# Design review of a minibinder against protease inhibitor Inh

The binder covered a patch of β-strands and adjoining loops on protease inhibitor Inh from Sulfitobacter litoralis, where hydrophobic side chains lay among polar groups and arginines. Every structure and binding outcome here was predicted from a modeled interface, and none was measured.

Target sequence: MKARVLKISLALALFAPVAAAAQSTTTTGDLSGTYHSVGMSCLKEKAGEAGGPVLIEPAGLKLAGLDCKFGGISSLARMSAVLIDASCMISGVPRTTRLFINQSPEGVTIVSRELGTFVLEKCG

Starting binder, 66 residues: MSEEEKIGRLVPLFKQMGLSAEEIIEILLALGFSEENIKKTLKEEYGVTDEEFEKLIKAVREAEEN

In silico complex, binder last:
Amino acid sequence: MKARVLKISLALALFAPVAAAAQSTTTTGDLSGTYHSVGMSCLKEKAGEAGGPVLIEPAGLKLAGLDCKFGGISSLARMSAVLIDASCMISGVPRTTRLFINQSPEGVTIVSRELGTFVLEKCG
Amino acid sequence: MSEEEKIGRLVPLFKQMGLSAEEIIEILLALGFSEENIKKTLKEEYGVTDEEFEKLIKAVREAEEN
């Protein structure tokens, strides 16, 4: 069976000033927190270490031996997600990557073409 | 892991998130995957035709302009 993509756009609605329904902007502040993969530590002291949690802050993150600073940030329409240009220090060597970070009720998913995919749950 | 293998693993993940085919293509392009590798993977693994892909990529480009 072939996958078919069908766009059916049927929208005739009164403009309702329900601000919460139109909100699609996610910031790195909204993503801030401590996250881990199942079975890994939530100790903040271990953030960025192997087996330690991922720490997200408004201006950067620590992930699996990486210390990354956020540059350009683009919120994705209709998603709790951002695209981020990041500069990461790996053993003193700078590397750039682009991150997709999607927020879910349970945590976050981080995707990078270069670094891989991290499906994480919120610590706490 | 090859680029095609990476795309092949990401598509089901993005579908599980509830993303449309257009959104999946948009994000893959934004992450730096080439249109060529995206098309090849969708054709080979998901049976997407050239015609279907052209409709999807056109819609993505139009959404980016708005």
């Amino acid at each position: 069976m072939k996958a078919r993509v069908l766009k059916i756009s049927l929208a005739l609605a009164l403009f309702a000033p329900v601000a919460a329904a139109a909100q699609s902007t996610t910031t790195t502040g909204d993503l801030s927190g401590t996250y881990h993969s199942v079975g890994m530590s939530c100790l903040k002291e271990k953030a960025g270490e192997a087996g330690g949690p991922v720490l997200i802050e408004p201006a950067g993150l620590k992930l699996a031996g990486l210390d990354c600073k956020f540059g350009g940030i683009s919120s994705l329409a209709r998603m709790s997600a951002v695209l981020i240009d990041a500069s990461c220090m790996i053993s003193g060597v700078p590397r750039t990557t682009r991150l997709f970070i999607n927020q879910s009720p349970e945590g976050v998913t981080i995707v990078s073409r270069e670094l891989g995919t991290f499906v994480l749950e919120k610590c706490g | 892991m090859s680029e095609e293998e990476k795309i092949g693993r990401l598509v089901p993940l993005f579908k599980q998130m509830g993303l449309s085919a257009e959104e999946i293509i948009e994000i893959l392009l934004a992450l730096g995957f080439s249109e060529e590798n995206i098309k090849k993977t969708l054709k080979e693994e998901y049976g997407v035709t050239d015609e279907e892909f052209e409709k999807l990529i056109k819609a993505v480009r139009e959404a980016e302009e708005n």

The target's L76, M79, L83, L99, F100 and V111 formed the nonpolar surface, met by the binder's L10, F14 and M17 (helix 1), L19 (loop), and I27, A30 and L31 (helix 2). Binder E3, K6 and loop residue F33 engaged target R113, and binder E23 paired with target R78. Each candidate was built on and compared with the best design so far, the incumbent.

1. M17→I + A21→V + F33→W reduced predicted binding. The branched I17 still touched target N102 and T109 but no longer reached F100, and binder K6 lost its hydrogen bond to the target's R113 backbone. W33 lay against R113 as phenylalanine had, and V21 stayed off the interface. Either lost contact may have mattered.

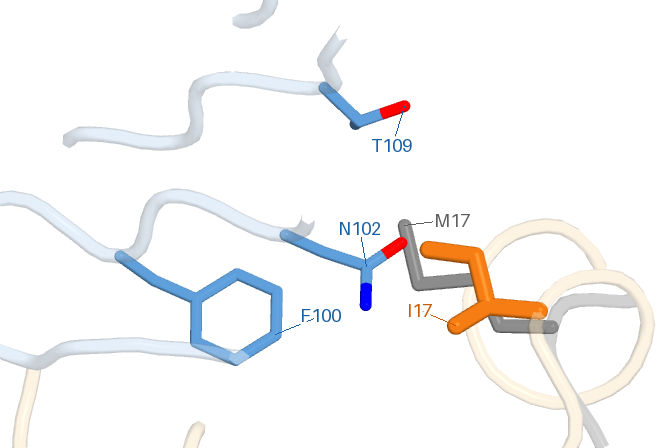
M17→I beside target F100, N102 and T109, with the old side chain gray, the new one orange and target residues blue. Throughout, dashed lines are the polar contacts of just the one model drawn; the text counts only contacts that most of the models share.

2. R9→F + M17→K + A30→K was expected to be a much weaker binder. The pose shifted, and F9 in helix 1 gained a contact with target T117. K17 kept N102 but lost F100 and T109, leaving its charge without a hydrogen-bond partner on the target. K30 retained alanine's contact with target L83 and its backbone hydrogen bond to R98.

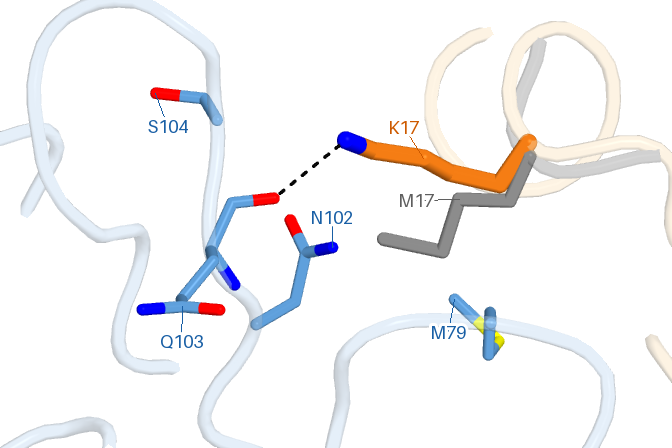
M17→K near target N102, Q103 and S104, with the old binder laid onto the new pose.

3. L10→V + F14→L + E52→F brought a predicted loss. V10 and L14 still met target V111 and F100, respectively, in a shifted pose, while F52 in helix 4 made no steady contact. The smaller side chains probably covered this hydrophobic surface less fully.

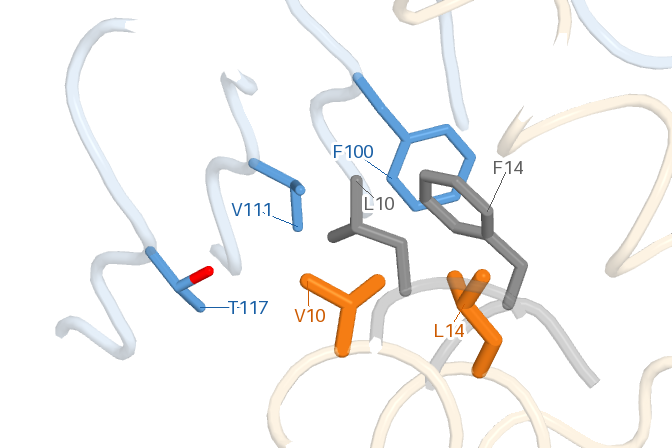
L10→V and F14→L with target F100, V111 and T117.

4. With E26→K + I27→V, predicted binding was essentially unchanged. As the binder shifted, V27 kept target F100 and exchanged L76 for L83, apparently one nonpolar partner for an equivalent one. Position 26, in helix 2, had no steady target contact with either charge.

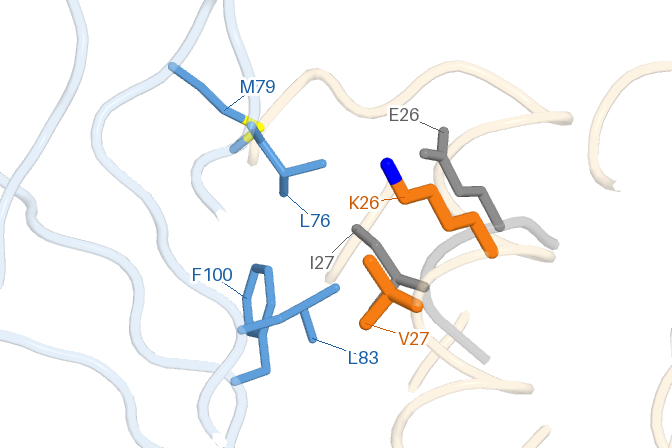
I27→V and E26→K with target L76, M79, L83 and F100.

5. E3→D + K6→N + F14→Y was far less likely to bind, by the model. D3 preserved the salt bridge to target R113, but the shorter N6 lost the hydrogen bond to that residue's backbone, and the pose moved. Y14 stayed on target F100, where its added hydroxyl may have suited the nonpolar surroundings poorly.

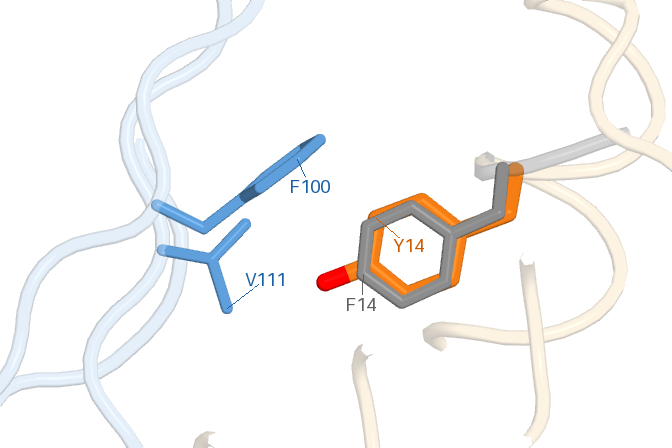
F14→Y with target F100 and V111, the old binder superimposed on the new pose.

6. E3→D + L19→F + I27→V + A30→L improved predicted binding and became the incumbent. F19 added target F100 to leucine's M79 contact, and V27 traded L76 for M79. L30 offered target L83 a larger side chain, while D3 kept the salt bridge. Binder F14 also gained V111 and E23 gained M79, though M17 left F100. Fuller hydrophobic coverage was a plausible cause, but no substitution could be credited alone.

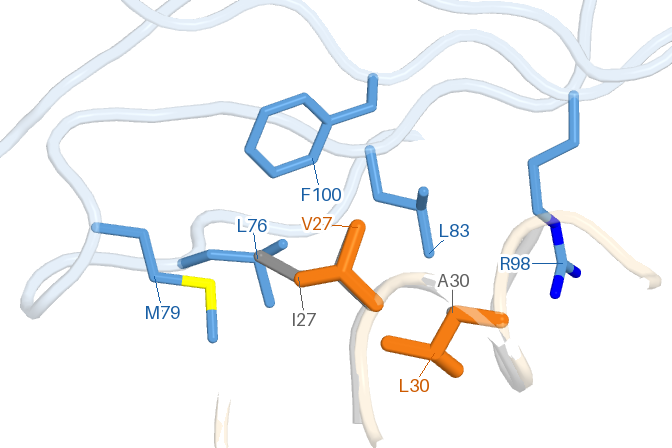
I27→V and A30→L among target L76, M79, L83, R98 and F100.

7. F14→K + E26→R + L31→F produced a large predicted loss. The model could not place the binder reliably, so the new contacts were unknown. F14 and L31 had both rested on target F100 and V111, and a charge at one position or a rigid ring at the other could have disrupted that fit.

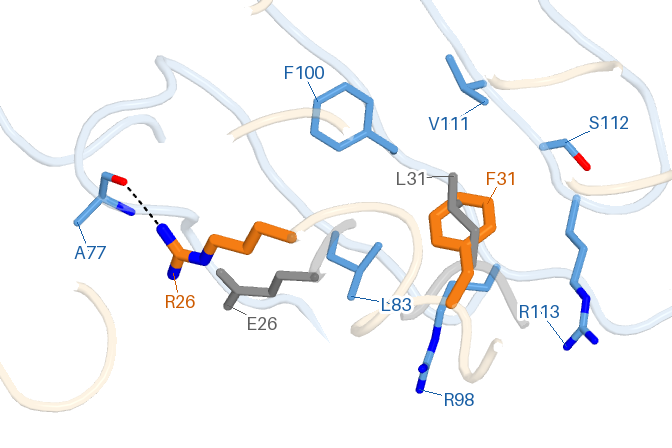
L31→F and E26→R with target residues including L83, R98, F100 and V111.

8. M17→K + E23→Q was expected to enhance affinity, and both substitutions were carried forward. In a shifted pose, K17 kept methionine's contacts with target N102 and T109 and added hydrogen bonds to both. Q23 stayed against target M79 but gave up the R78 salt bridge, which thus appeared dispensable. Lysine had not formed these bonds in candidate 2, so its value seemed to depend on the surrounding interface.

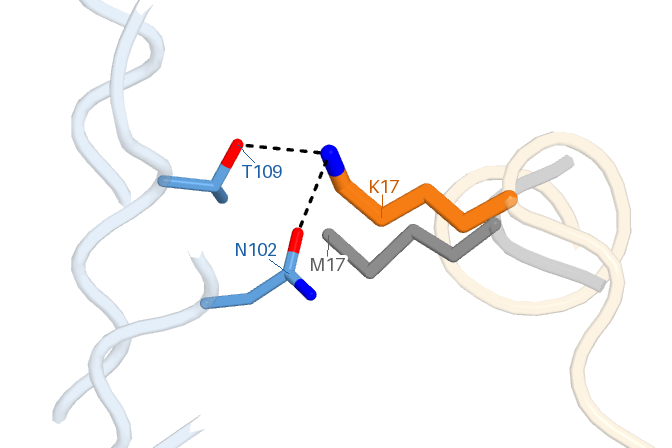
M17→K with target N102 and T109.

9. L10→Y + L30→Y + L31→M + F33→Y sharply reduced predicted binding, and no dependable pose emerged. The original residues had met target V111, L83, F100 and R113. Bulky, partly polar tyrosines may have crowded the sites that leucine had filled, although the cause could not be isolated.

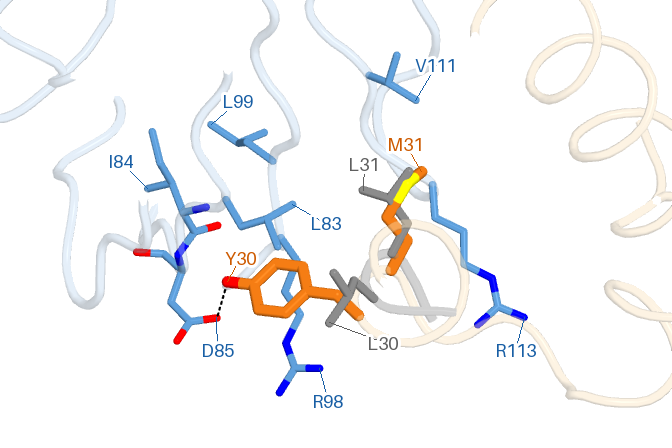
L30→Y and L31→M with target residues including L83, R98, L99 and V111.

10. D3→Q + L31→M gave a weaker predicted binder. The neutral Q3 lost the salt bridge and only grazed target R113. M31 added target R98 and S112 to leucine's F100 and V111, and binder G32 gained a backbone hydrogen bond to R113. The additions apparently did not make up for the lost charge pair.

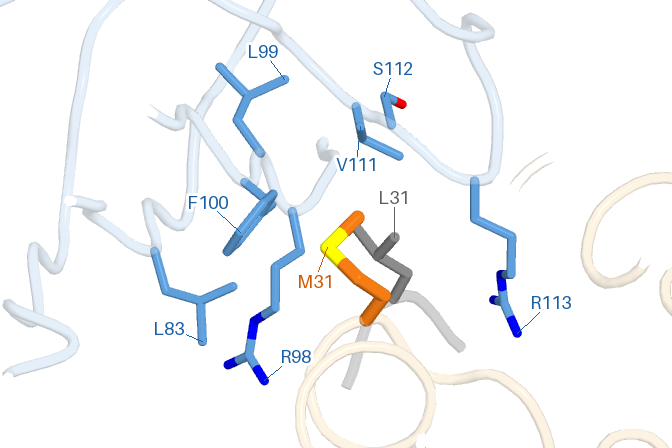
L31→M with target R98, F100, V111, S112 and R113.

11. K6→Q + K17→S + E26→A + L31→G was expected to reduce affinity greatly. The binder's placement became uncertain. The candidate had given up the lysines that hydrogen-bonded to target R113, N102 and T109, along with the leucine covering F100 and V111. Glycine may also have destabilized helix 2.

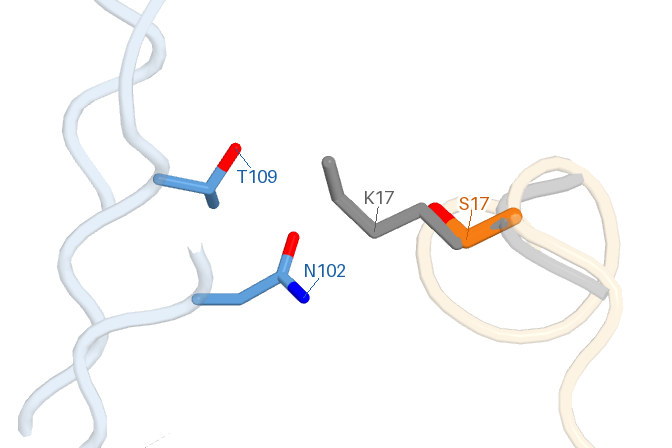
K17→S near target N102 and T109, with the variant laid onto the earlier design's pose.

12. D3→E + L30→K left predicted binding about level. Despite a shift in pose, E3 held the salt bridge to target R113, and K30 kept the L83 contact and the backbone hydrogen bond to R98. Lysine's hydrocarbon stem could plausibly stand in for leucine, and the backbone bond required no particular side chain.

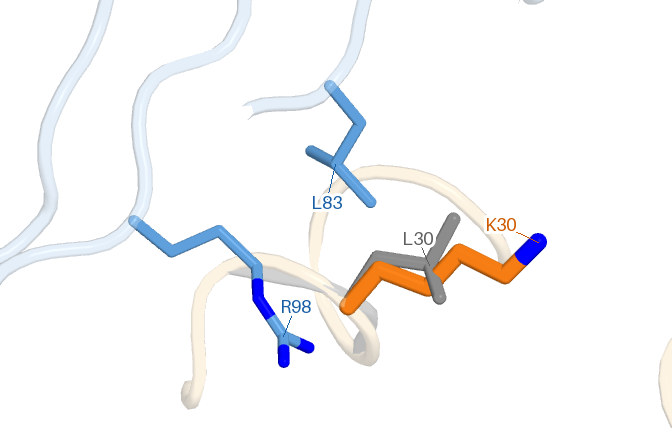
L30→K with target L83 and R98, the old binder overlaid on the new pose.

13. K15→R + E26→K + T41→I yielded a predicted gain and became the incumbent. Neither R15 in helix 1 nor I41 in helix 3 touched the target steadily, and position 26 merely went from brushing target M79 to brushing L76. The contacts did not explain the gain.

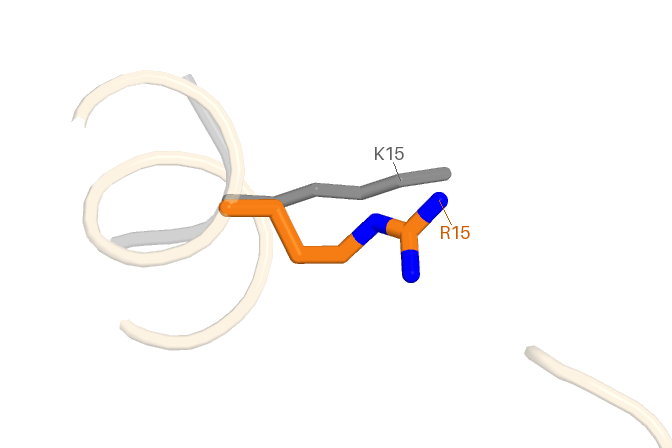
K15→R, with no target residue close enough to be drawn.

14. K6→E + G32→W + F33→L was less likely to bind, by the model. The pose moved, and E6 replaced the hydrogen bond to the target's R113 backbone with a salt bridge to its side chain. W32, in the loop, contacted target R98 and made a backbone hydrogen bond to R113, while L33 stayed against R113. The new contacts may not have offset losing the lysine, the aromatic ring or glycine's flexibility.

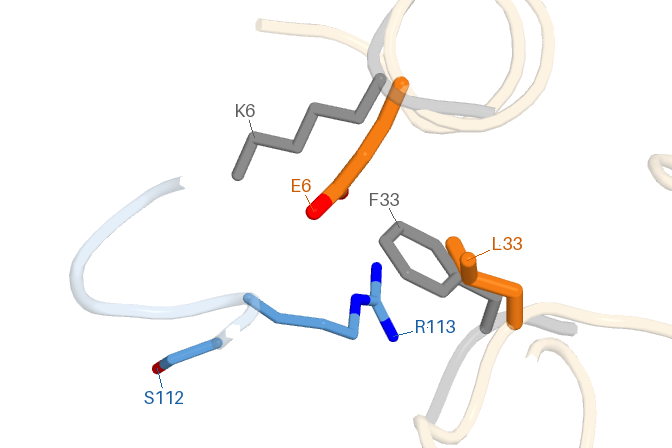
K6→E and F33→L with target S112 and R113.

15. K17→M + F19→L + K26→E + L30→A, all returns to starting residues, caused a large predicted loss. In the shifted pose, M17 regained target F100 but formed no hydrogen bonds to N102 or T109. L19 exchanged F100 for L76, A30 lost the backbone bond to R98, and E26 made no steady contact. The result supported the replaced residues as a group.

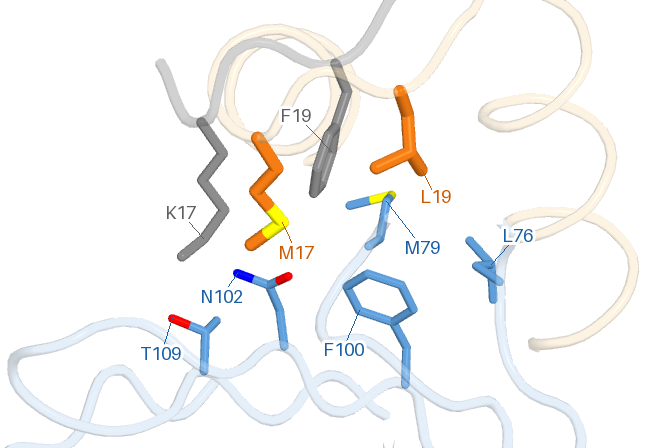
K17→M and F19→L with target L76, M79, F100, N102 and T109.

16. With K17→D + Q23→M, predicted binding fell steeply. The short, acidic D17 lost the hydrogen bonds and scarcely reached target N102. M23 kept target M79, but binder F14 lost V111 and V27 lost M79. Losing the polar anchor may have loosened the hydrophobic center as well.

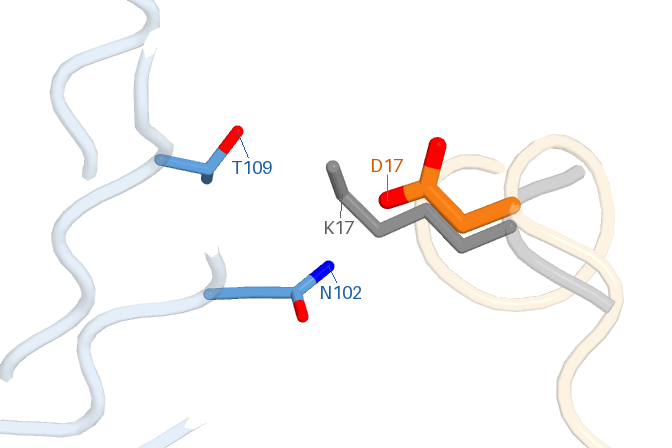
K17→D with target N102 and T109.

17. D3→I + K17→N was expected to bind more weakly. I3 lost the salt bridge and all steady contact with the target. N17 still hydrogen-bonded to target N102 and T109 but lacked lysine's packing against them. New contacts from binder L13 to target V119 and from F19 to N102 apparently did not compensate.

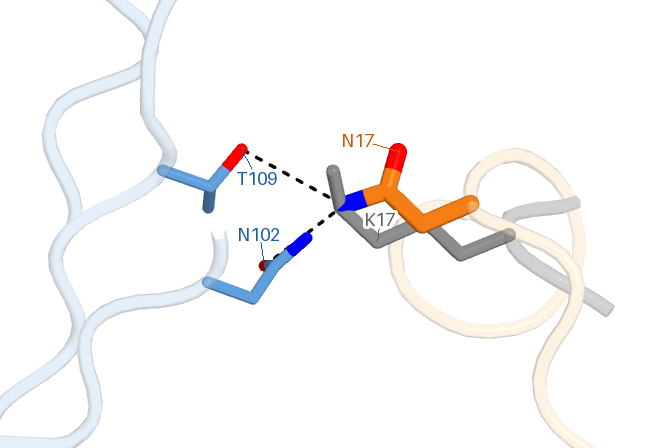
K17→N with target N102 and T109.

18. L10→V + K17→Y + L31→Y + G32→Q greatly reduced predicted binding. No reliable pose was found. Tyrosine may have been too bulky for leucine's site among target R98, F100 and V111, or a poor replacement for lysine at N102 and T109, but the simultaneous changes left the cause open.

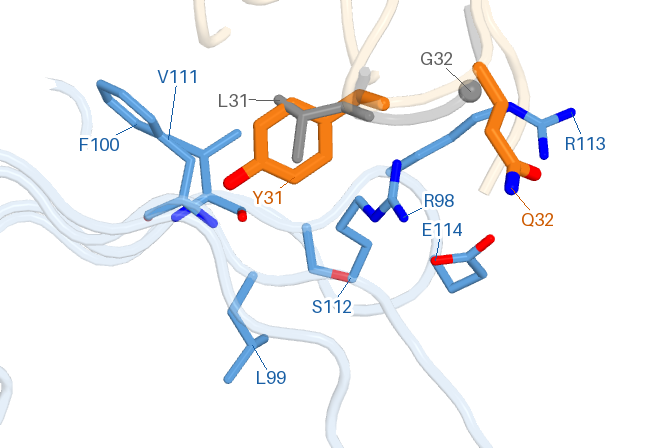
L31→Y and G32→Q near target R98, F100, V111 and R113, with the variant placed on the earlier design's pose.

Candidate 13 was the best design overall, with a confidently modeled interface and far better predicted binding than the start. It carried E3→D + K15→R + M17→K + L19→F + E23→Q + E26→K + I27→V + A30→L + T41→I.

Final sequence: MSDEEKIGRLVPLFRQKGFSAEQIIKVLLLLGFSEENIKKILKEEYGVTDEEFEKLIKAVREAEEN

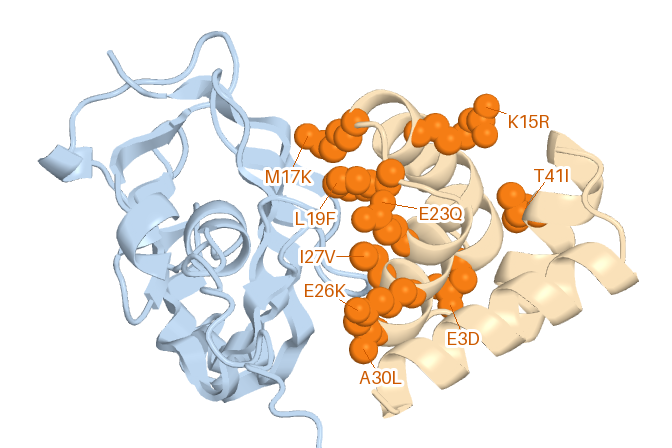
The final complex, with the target pale blue, the binder pale orange and side chains that differ from the start shown as orange spheres.

The predictions favored a hydrophobic center held between polar anchors, although no substitution was tested alone. Target M79, F100 and V111 were best covered by binder L10, F14, F19, V27 and L31. At binder position 30, leucine or lysine could meet target L83 while the backbone bonded to R98.

At target R113, the predictions favored an acid, D or E, at binder position 3, together with K6 for the backbone hydrogen bond and F33 alongside. At target N102 and T109, they favored K17 when it could both hydrogen-bond and pack. Binder Q23 served against target M79 without a salt bridge to R78.

The changes to avoid, by the model, were removing the acid at binder position 3, replacing K6, and putting a short side chain or tyrosine at 17. Every candidate that altered L10, F14, L31 or F33 also lost predicted binding, and added contacts alone were no assurance of a gain.